Interviewer: The target is thioredoxin, a small redox protein, with this sequence: MPKFLKNKDEFDTALSDAKAAKKWVVIDFTASWCGPCKMIAPKFEEMEKQFTNVAFYKIDVDDNDEVAEAQGISAMPTFKFFYDGVEEKSKTMKGANEAKLRSTLEEISK

The starting binder is an antibody Fv, with these heavy and light chains: VH: QVQLQQSGAELVRPGASVTLSCKASGYNSTNLAIHWVKQTPVHGLEWIGTIDPALGEAAYNQKFKGKAILTAGKSSSTAYMELRSLTSEDSAVYYCTGRGFNEDYWGQGTLVTVSA VL: DVVMTQTPLSLPVSLGDQASISCRSSQSLLNDNGNQLLHWYLQKPGQSPNLLIYKASNLYSGVPDRFSGSGSGTDFTLKISRVEAEDLGVYFCSQDKYLPFTFGGGTKLEIK

Co-folded model of the target and the binder:
């Protein structure tokens, strides 16, 4: 099950750990009040089990508002991708499109 | 600082459709997810669905799928709900509410009366 | 659907009394983030609902501290330490852990 990053320190640590392990990171920016987020959440959990070479995390935009604001989150869900501690902005996905999310994960897993 | 202004009361015939509007104004009003909630004396408060106005993406309570259609205006902070094939069971007060980033706002409600 | 059961349905009080309202959910509202996804609203006569307490125990901005929330899992309580006239109305609990989002049936706080 993807871990919630509760604050900036946990966010920074997650990126640093993945960088050391040479792994991609995908972060689901979500909220409990977000209907589409609820719809895709089980699929995100399934994908974590399938794409074991990618580190999966979640951020609740209300609980970790410092990181959500710094990351410019304005729509939910938003999926952001990081490699080597750096955001890959071309892979950012907004909305609950399972097929597109899975395609991006397949791409980075090769 | 956000205000949600809903459209006025509707008196409609069975079988017709009606579209209700919810206009968000104020600072960061476009960052809110807009929910629609039905209130009747018999069933209390029932969540109809949610729309993200930035993405136009909606999620529905299965009970209202096919009854309600949620949309958003792209150039304005207005969300819409169409209620189709109206019956007396659709007579209710309908609220829009805005949730986002530690904020919670409610519109004033729109009374819909379905009468033969 | 998660059923939210409120008790009592009606709660007559005198001003200055303590009031206590219960909400029980048919499933645990504890999420993986450690939050209790249970919220309390007040609908005053002639008004729309207003949020009082979010995530079981957190006061929403501008809500007086005579309101408090507690509970976990399936059992939740809203308390008012000293009821004032402005507190009269119908109280609803709600959950946003599971789709569809659901509300309790309401508790009417009224003067006896």
């Amino acid at each position: 099950m993807p871990k919630f990053l509760k604050n900036k320190d946990e966010f920074d640590t997650a990126l640093s750990d993945a960088k050391a392990a040479k792994k991609w990171v995908v972060i689901d920016f979500t909220a409990s009040w977000c209907g589409p987020c609820k719809m895709i959440a089980p699929k995100f959990e399934e994908m974590e089990k399938q794409f074991t070479n990618v580190a999966f995390y979640k951020i609740d935009v209300d609980d970790n508002d410092e990181v959500a604001e710094a990351q410019g989150i304005s729509a939910m869900p938003t999926f952001k991708f990081f490699y080597d501690g750096v955001e890959e902005k071309s892979k950012t996905m907004k909305g609950a499109n399972e097929a597109k999310l899975r395609s991006t994960l397949e791409e980075i897993s090769k | 600082q956000v205000q949600l202004q809903q459209s006025g009361a509707e008196l409609v015939r069975p079988g017709a459709s009606v579209t209700l509007s919810c206009k968000a104004s104020g600072y960061n009003s476009t960052n809110l997810a807009i929910h629609w909630v039905k209130q009747t004396p018999v069933h209390g408060l029932e969540w109809i669905g949610t729309i993200d106005p930035a993405l136009g993406e909606a999620a529905y309570n299965q009970k209202f799928k096919g009854k309600a259609i949620l949309t958003a205006g792209k150039s304005s902070s207005t969300a819409y709900m169409e209620l189709r094939s109206l019956t007396s069971e659709d007579s209710a007060v309908y609220y829009c509410t805005g949730r986002g980033f530690n904020e919670d706002y409610w519109g004033q409600g729109t009374l819909v009366t379905v009468s033969a | 659907d998660v059923v939210m059961t409120q008790t009592p349905l009606s709660l007559p009080v005198s001003l200055g009394d303590q009031a206590s309202i219960s909400c029980r959910s048919s499933q645990s509202l504890l999420n993986d983030n450690g939050n209790q996804l249970l919220h309390w609203y007040l609908q005053k006569p002639g008004q729309s609902p207003n949020l009082l307490i979010y995530k079981a125990s957190n006061l929403y901005s501008g809500v007086p501290d005579r309101f408090s929330g507690s509970g976990s899992g399936t059992d939740f309580t809203l308390k008012i330490s000293r009821v004032e006239a402005e507190d009269l109305g119908v109280y609803f609990c709600s959950q946003d852990k599971y789709l569809p989002f659901t509300f309790g049936g309401g508790t009417k706080l009224e003067i006896k």

How does it sit?

Designer: All structures and substitution effects here come from structure prediction, not measurement. Numbering runs sequentially along each chain, and residues not marked heavy or light belong to the target.

Target W33 is surrounded by heavy A33, H35 and R99 and light F101. CDR-H2 covers P36, A75 and K94 through A96, while CDR-H3 reaches V61, D62, I73 and M76. Light N33, N35 and K55 converge on target D63, and CDR-L3 meets S32 and K38. This design is our initial reference.

Interviewer: What does light L99Q, in CDR-L3, do?

Designer: It is computed to be unfavorable. Leucine rests against target K38. Glutamine keeps that contact and hydrogen-bonds to the G35 backbone, but heavy E57 leaves P36. The new bond may not repay the cost of partly burying a polar amide.

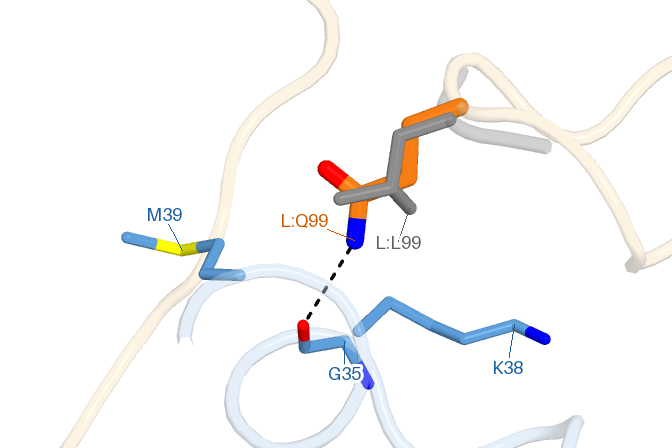
Light L99Q near target G35, K38 and M39, with the old side chain gray, the new one orange and target residues blue. Here and below, any dashes link polar atoms that lie close in one sampled model; the discussion ignores those that don't recur across predictions.

Interviewer: And heavy N102G/light N33I, in CDR-H3 and CDR-L1?

Designer: That variant ranks far lower. In the reference, heavy N102 hydrogen-bonds with target D62, and light N33 bonds to D63 while touching F4. The variant cannot be placed reliably, so its contacts are unknown. Losing polar partners for both aspartates is a plausible cause, but neither substitution can be singled out.

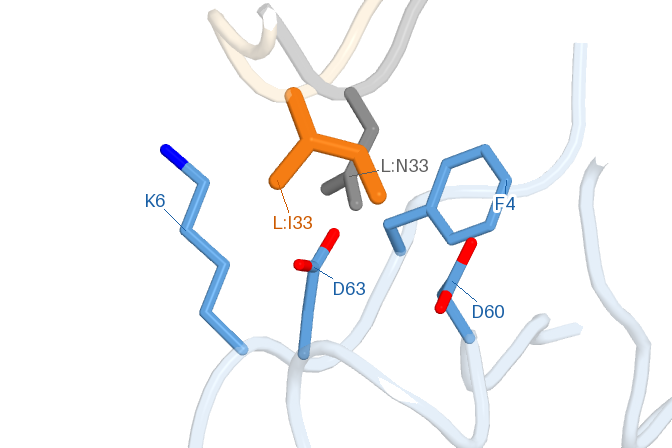
Light N33I with target F4, K6, D60 and D63.

Interviewer: How does light K55Y fare in CDR-L2?

Designer: The modelled interface deteriorates. Lysine's salt bridge to target D63 gives way to a tyrosine hydrogen bond with D60. Such an acidic patch probably suits a positive charge here better than a neutral hydroxyl.

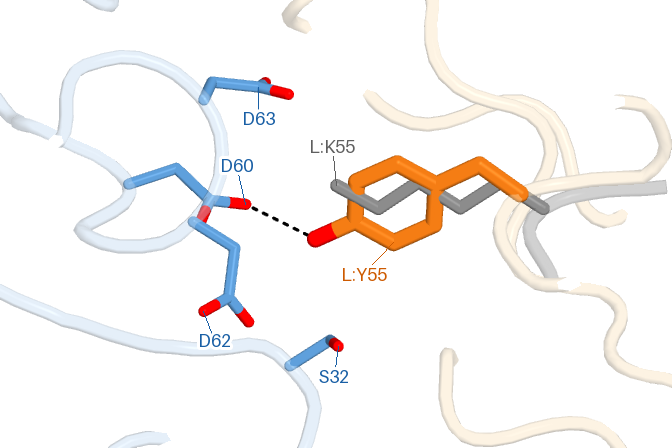
Light K55Y with target S32, D60, D62 and D63.

Interviewer: What about heavy F101L/light D96S, one in each CDR3?

Designer: The calculation disfavors the pair. Heavy F101 spans target V61, I73 and M76, whereas leucine reaches only V61 and drops the backbone bond to D62. Light S96 keeps the backbone bond to K38 but loses aspartate's hydrogen bond to S32. Heavy D52 also releases M76. Both smaller side chains seem to fall short, though their effects cannot be separated.

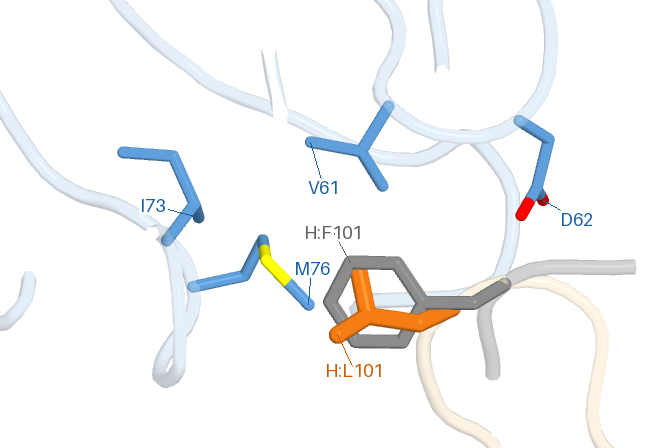
Heavy F101L with target V61, D62, I73 and M76.

Interviewer: What happens with light K97W, in CDR-L3?

Designer: It is predicted to impair binding. Tryptophan keeps lysine's backbone bond to target K38 and adds packing there, but neighboring light D96 loses its own backbone bond to K38. The bulky ring may disturb the loop.

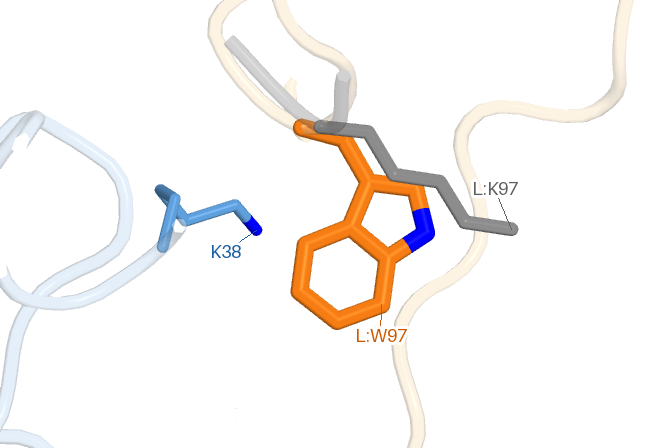
Light K97W beside target K38.

Interviewer: And light L99V?

Designer: It ranks lower. Valine lies against target K38 just as leucine does, so the contacts offer no clear explanation. Its shorter, branched shape might fit less snugly.

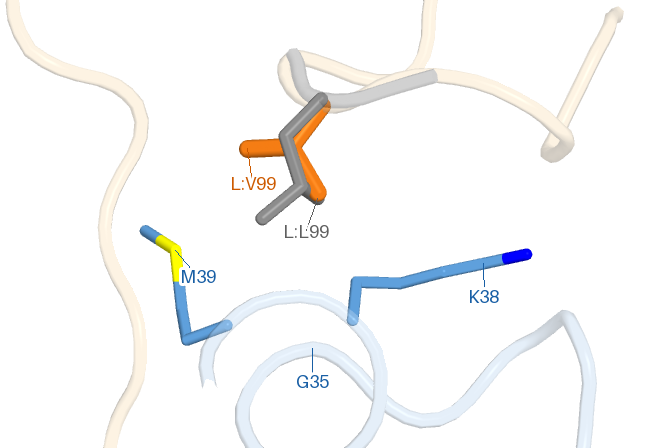
Light L99V with target G35, K38 and M39.

Interviewer: How does light N33R compare?

Designer: The substitution is computed to be unfavorable. Arginine stays against target F4 and replaces asparagine's hydrogen bond with salt bridges to D60 and D63. However, light D32 leaves M1 and heavy E57 leaves P36. Accommodating the longer side chain may shift the antibody enough to outweigh the charge pairing.

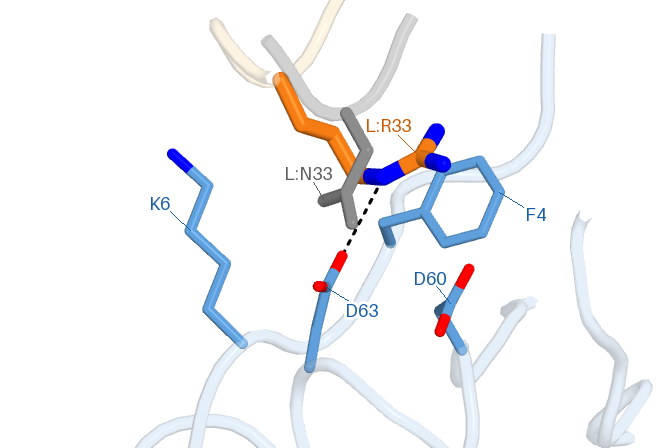
Light N33R with target F4, K6, D60 and D63.

Interviewer: What does light L99Y do?

Designer: The modelled interface deteriorates sharply. Tyrosine contacts target M39 instead of K38, light F101 comes away from W33, and heavy E57 loses P36. The ring is probably too large here, loosening the packing around the central tryptophan.

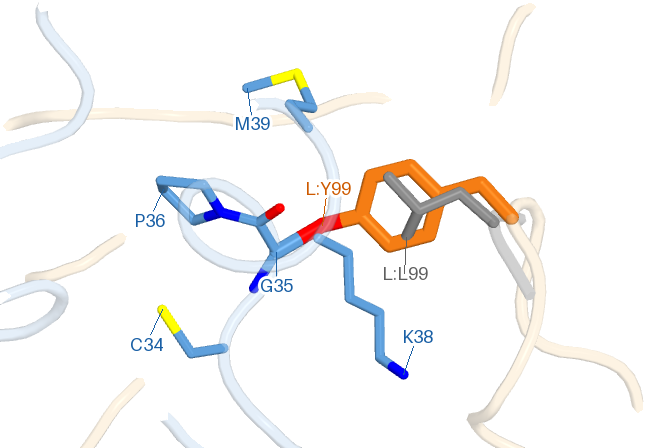
Light L99Y with target C34, G35, P36, K38 and M39.

Interviewer: And light N33Q?

Designer: It is disfavored by the calculation. Glutamine reproduces asparagine's contacts with target F4 and D63, while heavy A59 gains M39 and heavy E57 loses P36. The cause is not obvious, but alongside the arginine result it suggests that extra length fits poorly.

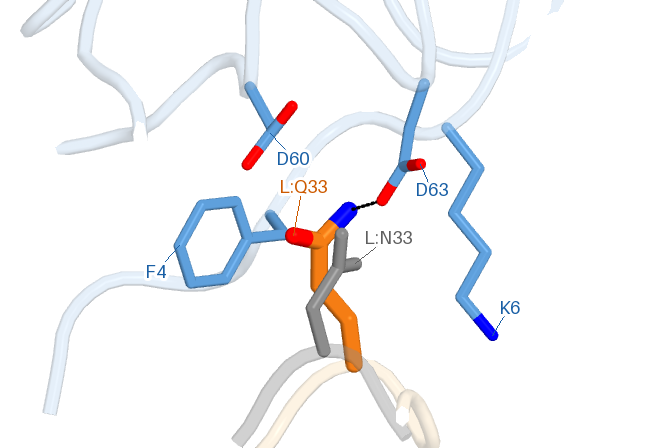
Light N33Q with target F4, K6, D60 and D63.

Interviewer: How about heavy E57D/light L37P, in CDR-H2 and CDR-L1?

Designer: Together they are predicted to impair binding. Heavy D57 retains target P36 and the bond to the A96 backbone, but lacks glutamate's packing on G95 and A96. Light P37 only grazes S32, which leucine sits against, and proline could also constrain the loop. Either change could be responsible.

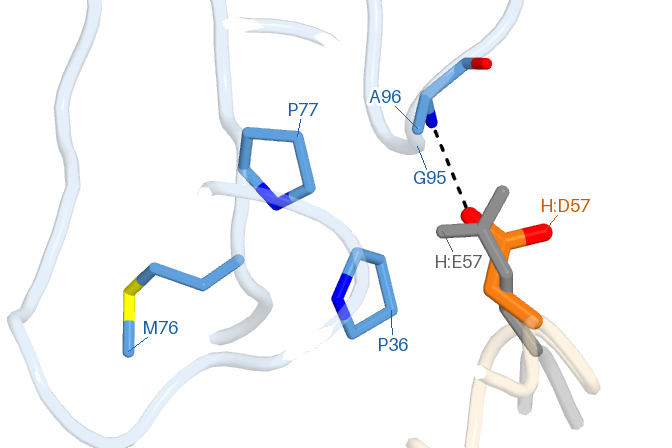
Heavy E57D with target P36, M76, P77, G95 and A96.

Interviewer: What comes of heavy N102K/light D96E?

Designer: The modelled interface improves, and this variant replaces the starting design as the reference. Light E96 keeps aspartate's bonds to target S32 and K38 and extends to W33. Heavy K102 keeps the packing and its own backbone bond with D62, but loses asparagine's bond to the D62 backbone. Added reach and a positive charge near an acidic patch could each help, though lysine shows no salt bridge.

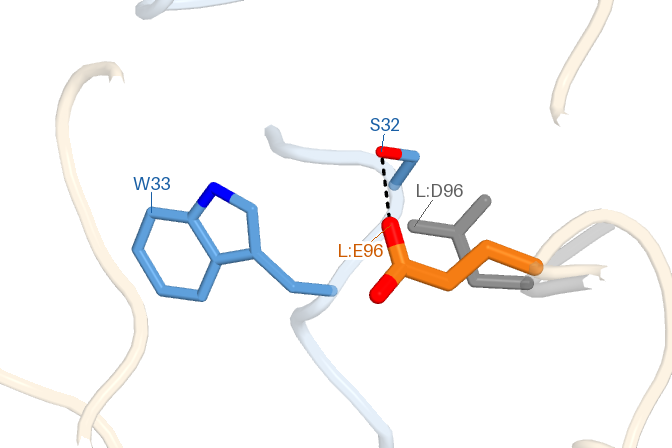
Light D96E with target S32 and W33.

Interviewer: From there, what about heavy R99L in CDR-H3?

Designer: It ranks lower. Arginine lies against target W33, while leucine makes no lasting contact with the target. Heavy F101 also loses V61 and D62, and heavy D52 loses its bond to M76. Arginine appears to support the surrounding loops as well as flanking the tryptophan.

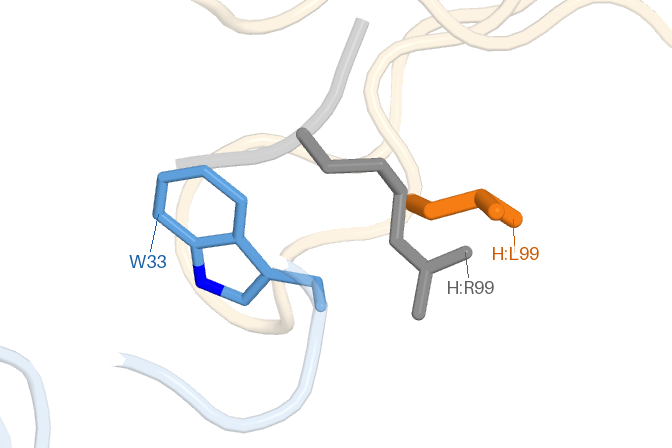
Heavy R99L beside target W33.

Interviewer: And heavy K102L/light E96N?

Designer: That combination is computed to be unfavorable. Heavy L102 preserves lysine's contacts with target D62, without the charge. Light N96 still touches S32 and bonds to K38, but loses the S32 hydrogen bond and the W33 contact. The visible losses are on the light chain, although either substitution may contribute.

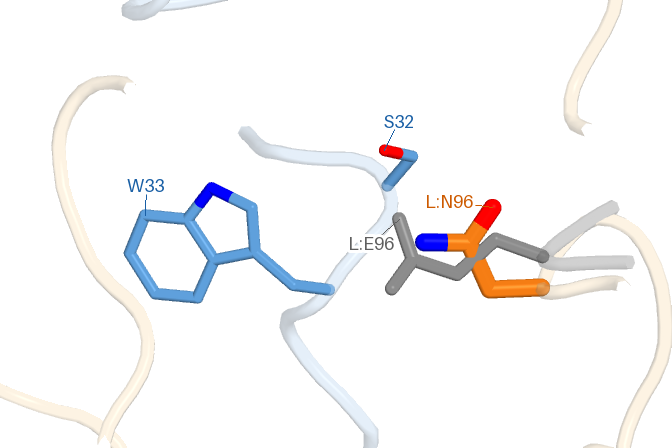
Light E96N with target S32 and W33.

Interviewer: What does heavy G100W do in CDR-H3?

Designer: It is predicted to improve binding, and joins the reference. Glycine hardly reaches target W33 and D62, whereas tryptophan spreads across W33, I73, S74, A75 and M76. The backbone bond of heavy F101 switches from D62 to W33, and light N33 gains a bond to D60. The ring seems to fill unused space over a largely nonpolar surface.

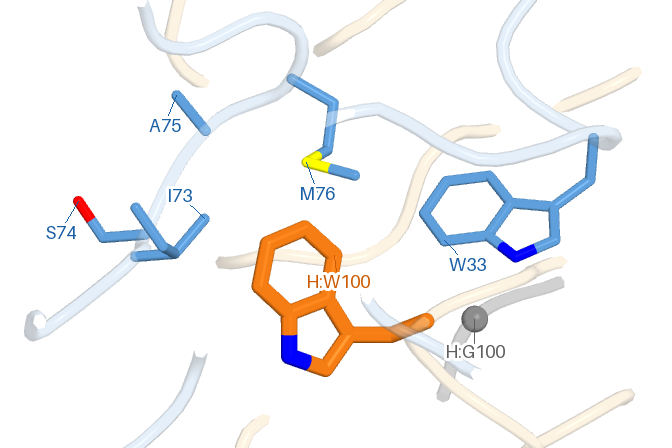
Heavy G100W with target W33, I73, S74, A75 and M76.

Interviewer: How does heavy A33F fare in CDR-H1?

Designer: The calculation favors it, so it is carried into the reference. Alanine touches only target W33. Phenylalanine adds C34 and M76, and heavy E57 picks up contact with P36. It probably seals a hydrophobic gap beside the tryptophan.

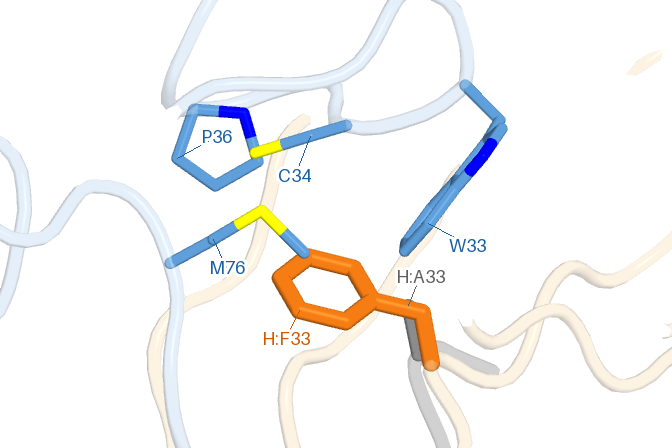
Heavy A33F with target W33, C34, P36 and M76.

Interviewer: And light E96D/L99M?

Designer: The ranking is essentially unchanged, so the reference stays. Light D96 gives up target W33 but keeps its bonds to S32 and K38. Light M99 adds M39 to leucine's contacts with G35 and K38. Elsewhere, heavy R99 gains a salt bridge to D62, while light D32 loses one to K58. The substitutions may offset each other, or both may matter little.

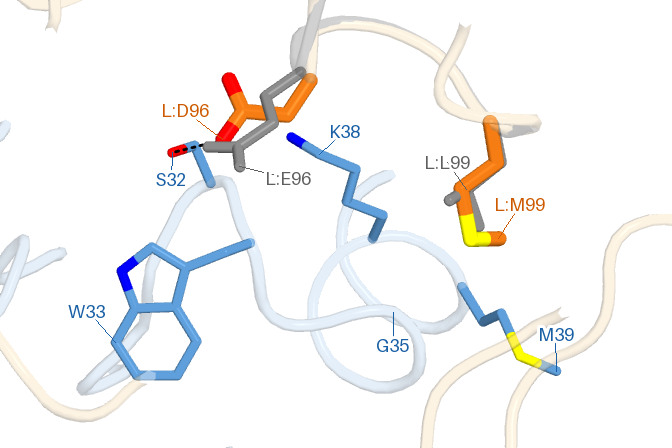
Light E96D/L99M with target S32, W33, G35, K38 and M39.

Interviewer: Which design is best overall?

Designer: The one carrying heavy A33F/G100W/N102K and light D96E. It ranks far above the start, with a confidently predicted interface. Its sequences are: VH: QVQLQQSGAELVRPGASVTLSCKASGYNSTNLFIHWVKQTPVHGLEWIGTIDPALGEAAYNQKFKGKAILTAGKSSSTAYMELRSLTSEDSAVYYCTGRWFKEDYWGQGTLVTVSA VL: DVVMTQTPLSLPVSLGDQASISCRSSQSLLNDNGNQLLHWYLQKPGQSPNLLIYKASNLYSGVPDRFSGSGSGTDFTLKISRVEAEDLGVYFCSQEKYLPFTFGGGTKLEIK

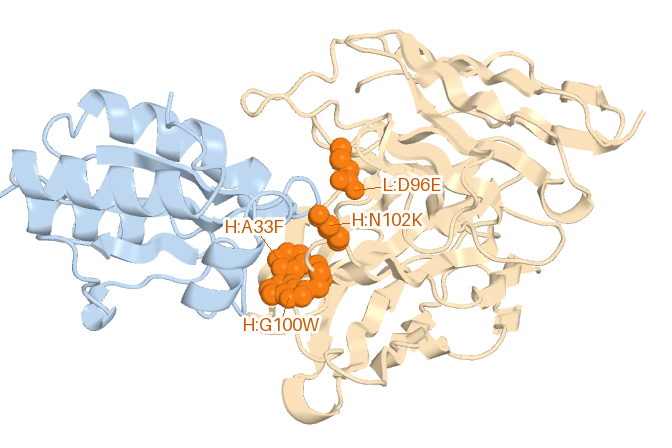
The whole final complex, with the target pale blue, the binder pale orange and side chains that differ from the start as orange spheres.

Interviewer: So what does this target want from a binder?

Designer: The predictions favor enclosing target W33 and covering the nonpolar surface toward I73 and M76. Aromatic rings at heavy 33 and 100 give the clearest individual gains, with heavy R99 retained alongside them.

Around target D62 and D63, they favor positive light K55 and compact, polar light N33. Target S32 seems to suit an acidic residue at light 96, and K38 a leucine, or possibly methionine, at light 99. Heavy K102, E57 and F101 are worth keeping, though evidence for each comes only from paired substitutions.

The calculations argue against large rings at light 97 and 99, longer side chains at light 33, and removing the charge at light 55. An extra hydrogen bond or salt bridge is no assurance of a predicted gain when existing contacts are lost along the way.